Q: The target is the F subunit of a vacuolar H+-transporting two-sector ATPase from a Nitrososphaeria archaeon: MRAVAVGGRAFVYAFRLAGIGGLVAESAREALREVYRLVEEQNIGVILVSDEYGSEFVEKIRQLSASTSRPVIYLLPRPGSRPERVEYRAILRRVLGI

The starting design is a 92-residue minibinder: SSEEVQERFEDERYRAEEADETNTAKLDELESSMSSAEKKFAKILKKRGKILVKFFEEVAENGDDEDKKFLVEIAEIFLQDSNTFVELLEEQ

Where do they meet?

A: The target offers a largely hydrophobic surface: Phe11, Ala14, Phe15, Leu17 and Ala18 on a helix, Leu48, Val72, Tyr74 and Leu76 on strands, and Ile20, Pro77 and Pro79 in loops. The binder covers it mainly with its third and fourth helices. All structures and outcomes here are computed predictions, with no laboratory measurement behind them.

Q: The first candidate is Val53Ala, in the binder's third helix, where valine rests against the target's Ile20. How does predicted binding respond?

A: It is greatly impaired, and the model finds no reliable placement for the binder. Alanine probably leaves a gap in the hydrophobic contact that valine fills.

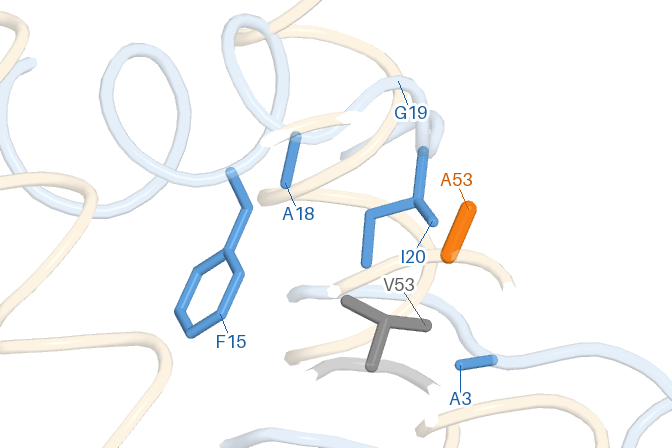
Val53Ala overlaid on the parent's pose near target Phe15, Ala18 and Ile20, with the old side chain gray, the new one orange and target residues blue. Dashes in these pictures mark polar contacts in a single prediction; the text follows the consensus of the predictions, so the two can differ.

Q: Leu27Tyr + Phe41Trp + Ile77Ala changes residues in the second, third and fourth helices, none in steady contact with the target. Is predicted binding gained or reduced?

A: Sharply reduced, with no dependable docking. Larger rings and a shortened side chain might disturb the binder's own packing, but their effects cannot be separated.

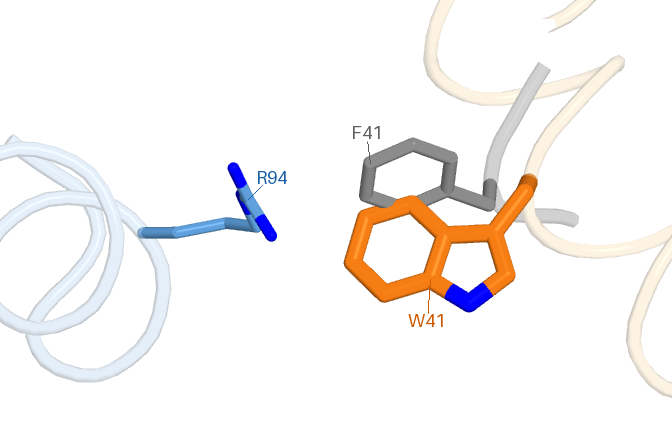
Phe41Trp overlaid on the parent's pose, with target Arg94.

Q: Ala75, in the fourth helix, lies against the target's Leu76. Is Ala75Ile expected to outperform the parent?

A: No, it falls far short, and the modelled complex becomes uncertain. The space is probably too tight for a branched side chain, even a hydrophobic one.

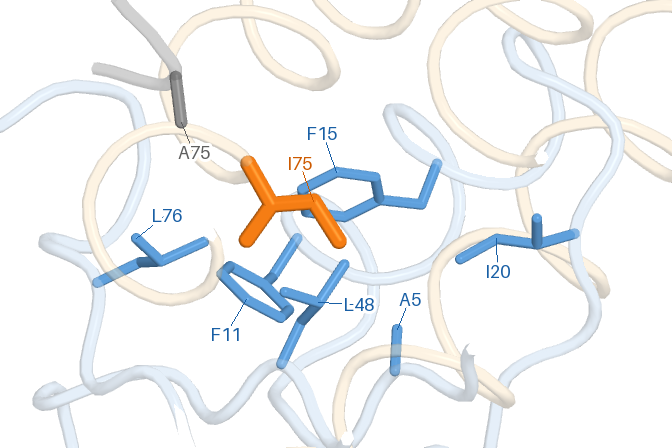
Ala75Ile overlaid on the parent's pose among target Phe11, Phe15, Leu48 and Leu76.

Q: Next is Asn23Asp + Phe56His + Ala75Leu. Asn23, in a loop, touches the target's Tyr13, and Ala75 its Leu76. Phe56, in the third helix, sits on target Leu48, Tyr74 and Leu76, with its backbone hydrogen-bonded to Tyr74. What is the predicted outcome?

A: Much weaker binding, without a trustworthy arrangement. Leucine may crowd position 75 as isoleucine seems to, and histidine is polar for such an oily patch, but no replacement can be singled out.

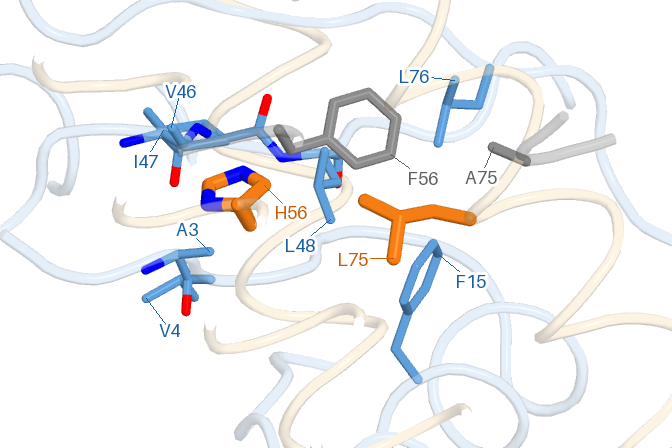
Phe56His and Ala75Leu overlaid on the parent's pose near target Phe15, Val46, Leu48 and Leu76.

Q: Asp20, in a loop, forms a salt bridge with the target's Arg16. In the fourth helix, Lys68 leans on target Tyr74, and Leu79 nestles among target Phe11, Phe15, Leu76 and Pro79. Does Asp20Gly + Lys68Glu + Leu79Arg raise or lower predicted binding?

A: It lowers it greatly, and the binder has no clear placement. Burying arginine's charge among hydrophobic residues is a plausible cause, though the other replacements may contribute.

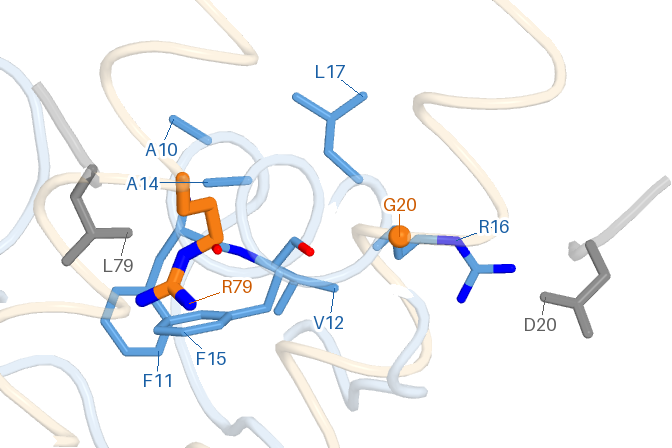
Leu79Arg and Asp20Gly overlaid on the parent's pose near target Phe11, Phe15 and Arg16.

Q: Asp20Tyr + Phe41Met + Thr84Ile alters the same salt-bridging aspartate, a phenylalanine without steady target contact, and a fourth-helix threonine touching the target's Arg82. Does it beat the parent in prediction?

A: No, it does far worse, again with no reliable complex. Tyrosine cannot form the salt bridge, and isoleucine may suit a charged neighbour less well than threonine, but the cause is unresolved.

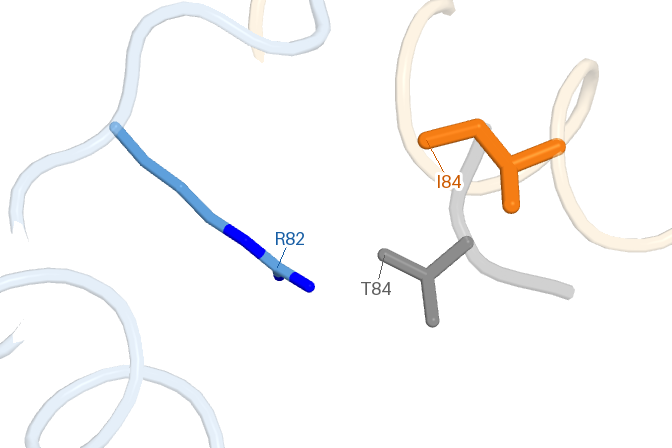
Thr84Ile overlaid on the parent's pose beside target Arg82.

Q: Lys26, in the second helix, has no steady contact with the target. How would you characterise predicted binding for Lys26Glu?

A: Greatly improved, and this candidate becomes the parent. Glu26 makes no steady contact either, but the binder settles differently: its Phe41 reaches the target's Ile91 and its Ile44 the target's Val95, while the Asp20 salt bridge disappears. The charge reversal may act indirectly, favouring a position with more hydrophobic contact.

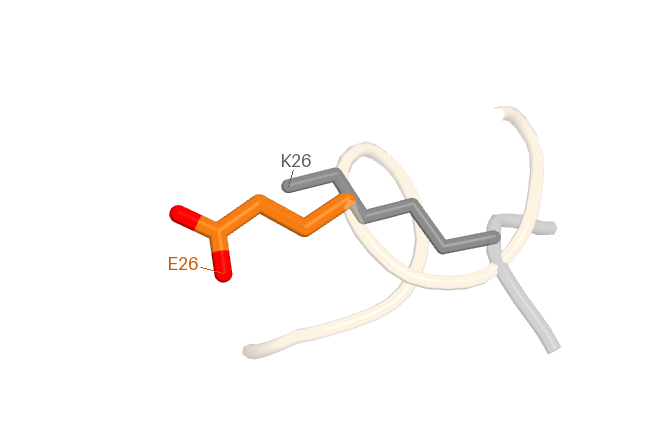
Lys26Glu with the old binder overlaid on the new pose and no target residue close enough to draw.

Q: In this parent's third helix, Phe41 lies against target Tyr88, Ile91 and Leu92, while Leu45 and Lys46 touch target Leu17. Is predicted binding gained or reduced with Phe41His + Leu45Ile + Lys46Arg?

A: Heavily reduced. Ile45 and Arg46 still reach Leu17, but His41 has no steady partner. The binder moves, its Ile44 leaving target Val95 and its Leu88 leaving target Tyr88. New contacts with target Tyr13, Arg16 and Val95 apparently do not compensate. Losing the phenylalanine's hydrophobic contact may matter, though it is not tested alone.

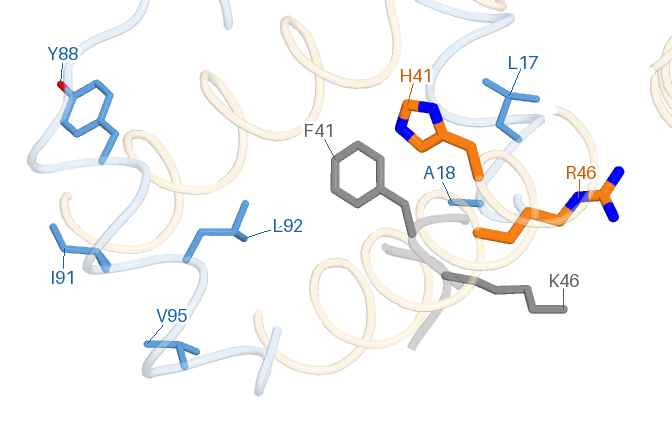
Lys46Arg and Phe41His with target Leu17, Tyr88, Ile91 and Leu92.

Q: Along the same helix, Leu45 meets target Leu17, Val53 now meets Phe15 as well as Ile20, and Val59 grazes Tyr74. Is Leu45Tyr + Val53Phe + Val59Ile predicted to surpass the parent?

A: No, it is far behind, with no convincing docking. Every replacement adds bulk, so crowding is plausible. Together with the alanine result, this suggests that position 53 suits a medium-sized side chain, although Val53Phe is not isolated.

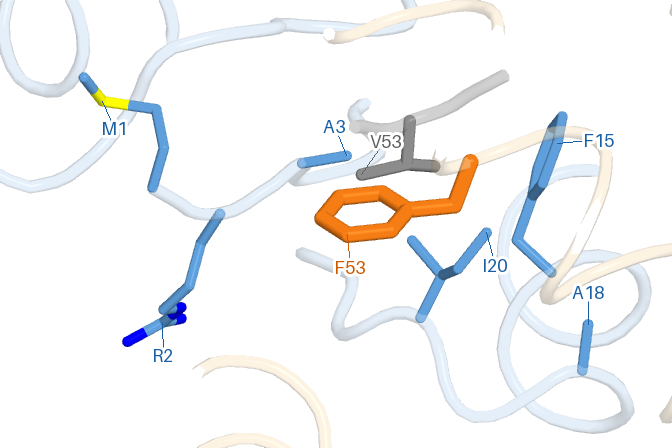
Val53Phe with target Ala3, Phe15, Ala18 and Ile20.

Q: Lys68Leu replaces just the lysine lying against the target's Tyr74. What happens to predicted binding?

A: It is greatly impaired. Leucine still touches Tyr74, but the binder changes position. Lysine's long, flexible chain and positive tip may suit the aromatic ring better, though the contacts alone do not explain so large a drop.

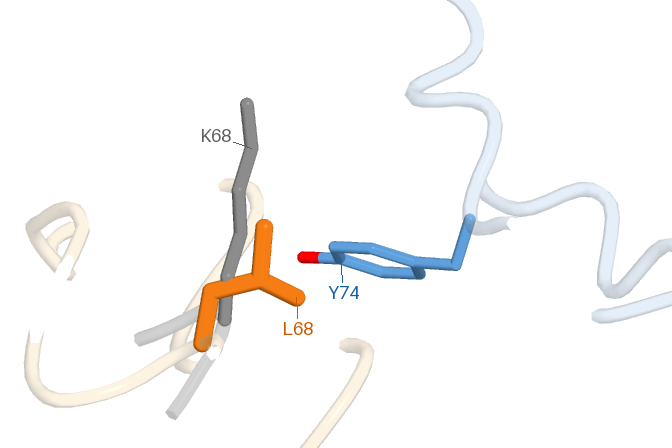
Lys68Leu beside target Tyr74, with the old binder overlaid on the new pose.

Q: Glu10Leu + Thr24Asp + Ser36Glu affects the first helix, a loop and the third helix, at positions without steady target contact. Does predicted binding rise or fall?

A: It rises, and this candidate becomes the parent, retaining Lys26Glu. None of the new residues holds a steady contact, so the interface offers no direct explanation. An effect on the binder's shape or charge is possible, and the credit belongs to the set.

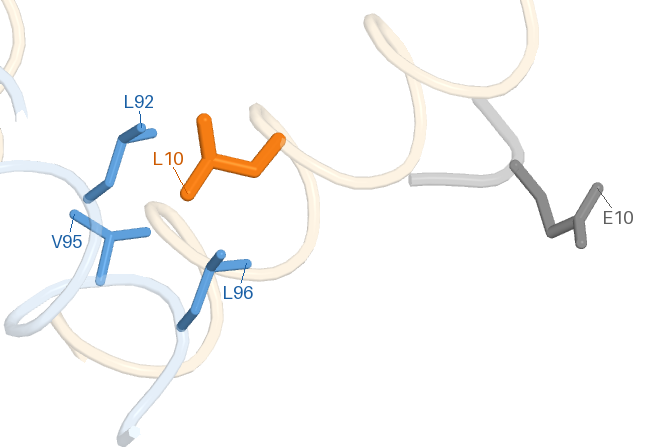
Glu10Leu near target Leu92, Val95 and Leu96, with the old binder overlaid on the new pose.

Q: Val59, in the third helix, only brushes the target's Tyr74. Is Val59Pro expected to do better than the parent?

A: No, it does worse. Pro59 has no steady contact, the backbone hydrogen bond from binder Phe56 to Tyr74 is lost, and binder Ala60 leaves target Val72. Proline lacks the amide hydrogen a helix needs, so it probably distorts this stretch.

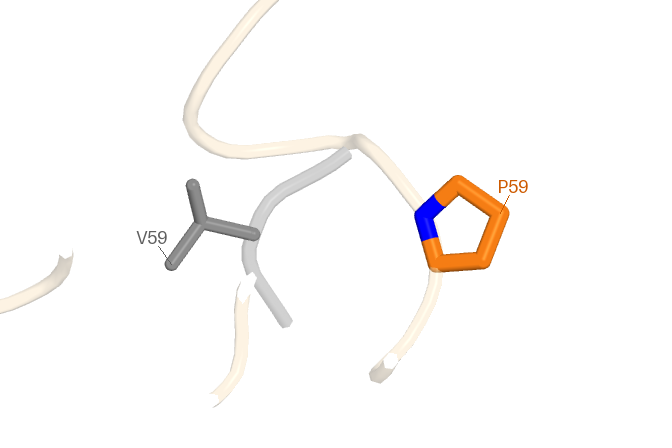
Val59Pro with the old binder overlaid on the new pose and no target residue near enough to show.

Q: Ile77, in the fourth helix, makes glancing contact with the target's Arg82. What is the predicted effect of Ile77Leu?

A: Binding is essentially unchanged, and the parent stays. Leucine has no steady target contact, suggesting that the touch on Arg82 matters little and a similar hydrophobic residue serves about as well.

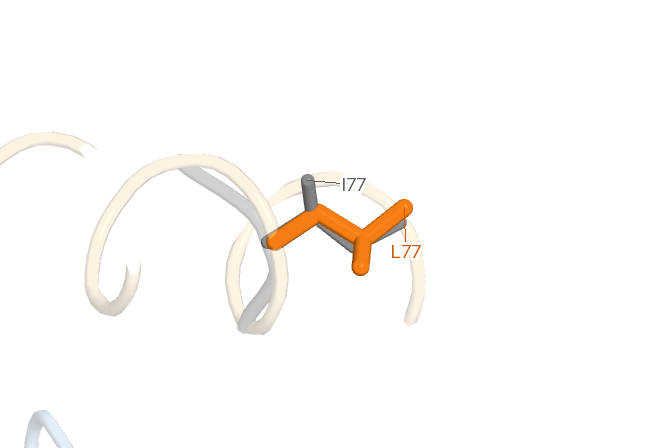
Ile77Leu with the old binder overlaid on the new pose and no target residue within drawing range.

Q: Gln6, in the first helix, has no lasting contact with the target. Is predicted binding gained or reduced with Gln6Leu?

A: Reduced. Leucine makes no steady contact either, so the contacts do not account for the loss.

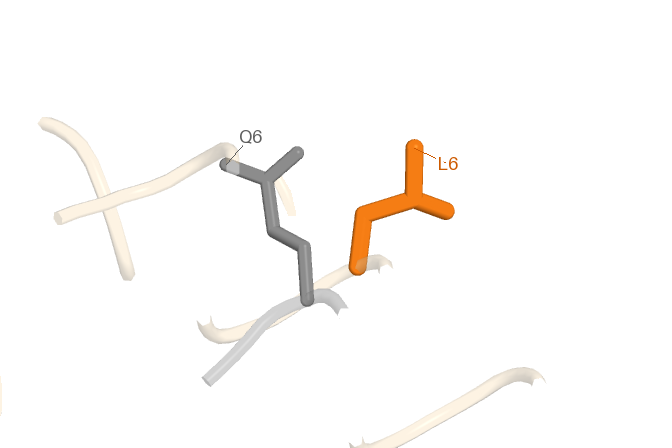
Gln6Leu with the old binder overlaid on the new pose and no nearby target residue to draw.

Q: Leu27 now skims the target's Leu17. Phe56 covers target Leu48, Tyr74 and Leu76, and Leu79 meets Phe11, Phe15 and Pro79. Does Leu27Thr + Phe56Arg + Leu79Arg outperform the parent in prediction?

A: No, it underperforms by a wide margin, and the model cannot place it reliably. Both arginines bring charge to hydrophobic patches, which is probably costly, though individual shares are unknown.

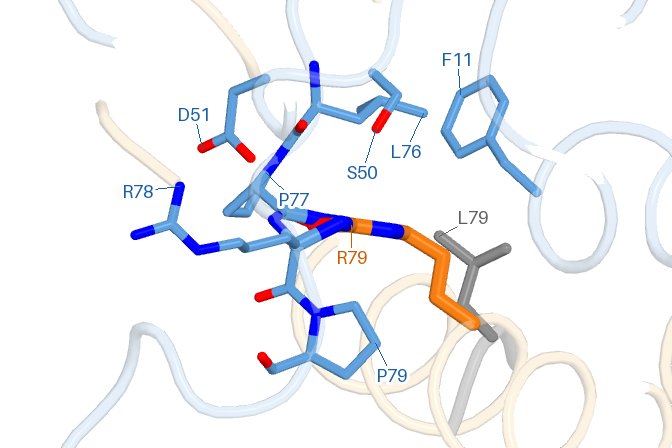
Leu79Arg with target Phe11, Leu76, Pro77 and Pro79.

Q: Phe56Ile + Glu61Gln + Asn83Asp changes that same phenylalanine, a third-helix glutamate grazing target Met1, and a fourth-helix asparagine touching target Pro79. How does predicted binding fare?

A: It is greatly impaired. Ile56 reaches target Val46, Leu48 and Tyr74 but loses Leu76 and the backbone hydrogen bond. Asp83 keeps Pro79, while Gln61 has no steady partner. The binder also shifts, separating its Lys46 from Leu17 and its Val53 from Phe15, and breaking its Glu57 hydrogen bond to the target's Ala3 backbone. Hydrophobicity alone may be insufficient at 56, but the accompanying replacements leave that uncertain.

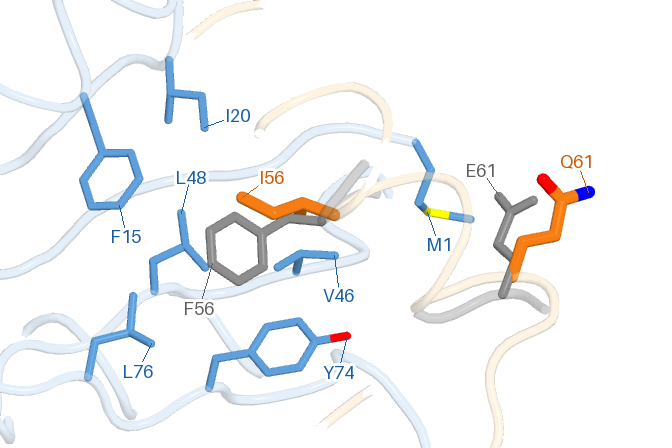
Phe56Ile and Glu61Gln with target Met1, Val46, Leu48, Tyr74 and Leu76.

Q: Leu79Tyr replaces only the leucine lying among target Phe11, Phe15 and Pro79. Does predicted binding go up or down?

A: Far down. Tyrosine keeps Phe11 and Pro79 but trades Phe15 for Ala14. Binder Gln80 gains contact with Pro79, yet binder Val53, Phe56 and Glu57 lose their packing against Phe15, Leu76 and Ala3, respectively. The larger, more polar side chain probably fits poorly and loosens the neighbouring helix's hold.

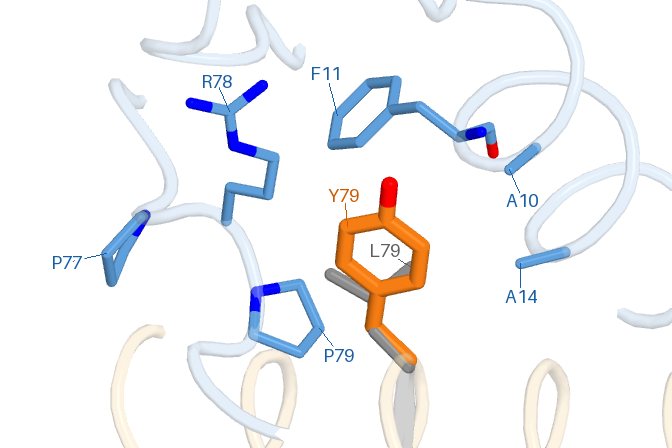
Leu79Tyr among target Phe11, Ala14 and Pro79, with the old binder overlaid on the new pose.

Q: Glu61 brushes target Met1, Glu66 in the fourth helix has no steady contact, and Asn83 touches target Pro79. Is Glu61Gln + Glu66Pro + Asn83Gln predicted to improve on the parent?

A: No, it does worse. Gln61 still brushes Met1, Pro66 has no steady partner, and Gln83 meets target Gly80 instead. As the binder moves, its Val53 trades Phe15 for Ala18 and its Val59 gains target Val46 and Val72, but Phe56 loses Leu76 and the hydrogen bond to Tyr74. The new contacts seem a poor exchange, though no single replacement can be blamed.

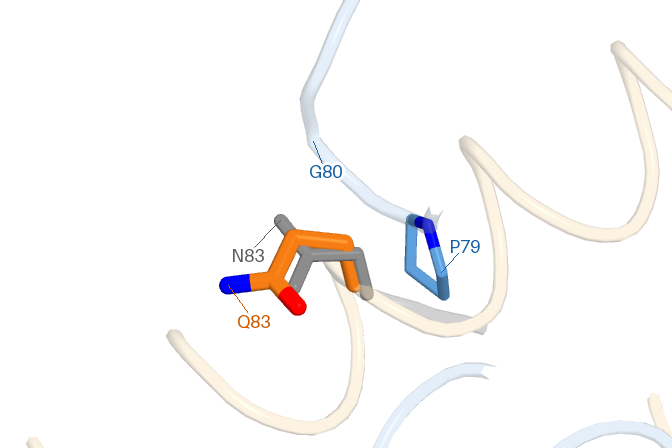
Asn83Gln near target Pro79 and Gly80, with the old binder overlaid on the new pose.

Q: Which design is best overall?

A: The one carrying Glu10Leu + Thr24Asp + Lys26Glu + Ser36Glu, which has a confidently modelled interface and is predicted to bind far better than the start: SSEEVQERFLDERYRAEEADETNDAELDELESSMSEAEKKFAKILKKRGKILVKFFEEVAENGDDEDKKFLVEIAEIFLQDSNTFVELLEEQ

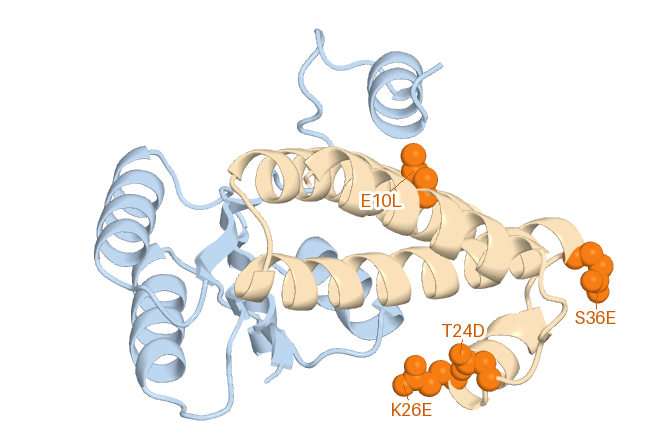
The final complex, with the target pale blue, the binder pale orange and side chains differing from the start as orange spheres.

Q: What does this target want from a binder?

A: The predictions favour closely fitted hydrophobic side chains on the third and fourth helices. Binder position 53 suits valine against target Phe15 and Ile20, and 56 appears to suit phenylalanine over Leu48, Tyr74 and Leu76. Position 75 favours a small alanine against Leu76, and 79 a leucine among Phe11, Phe15 and Pro79, with binder Phe78 covering Ala14 and Phe15 alongside. Position 68 prefers lysine to leucine beside Tyr74. The modelled interface is completed by hydrogen bonds from the binder's Phe56 backbone to Tyr74, and from its Glu57 and Gln80 to the backbones of target Ala3 and Gly80.

The predictions discourage shrinking 53, enlarging 75 or 79, and putting proline at 59. Candidates with charged or polar residues at 56 or 79 also fare poorly. The predicted gains come from replacements without steady target contact, most of them introducing acidic side chains, so such positions are worth exploring while the hydrophobic centre stays intact, although Gln6Leu shows that they too can carry a cost.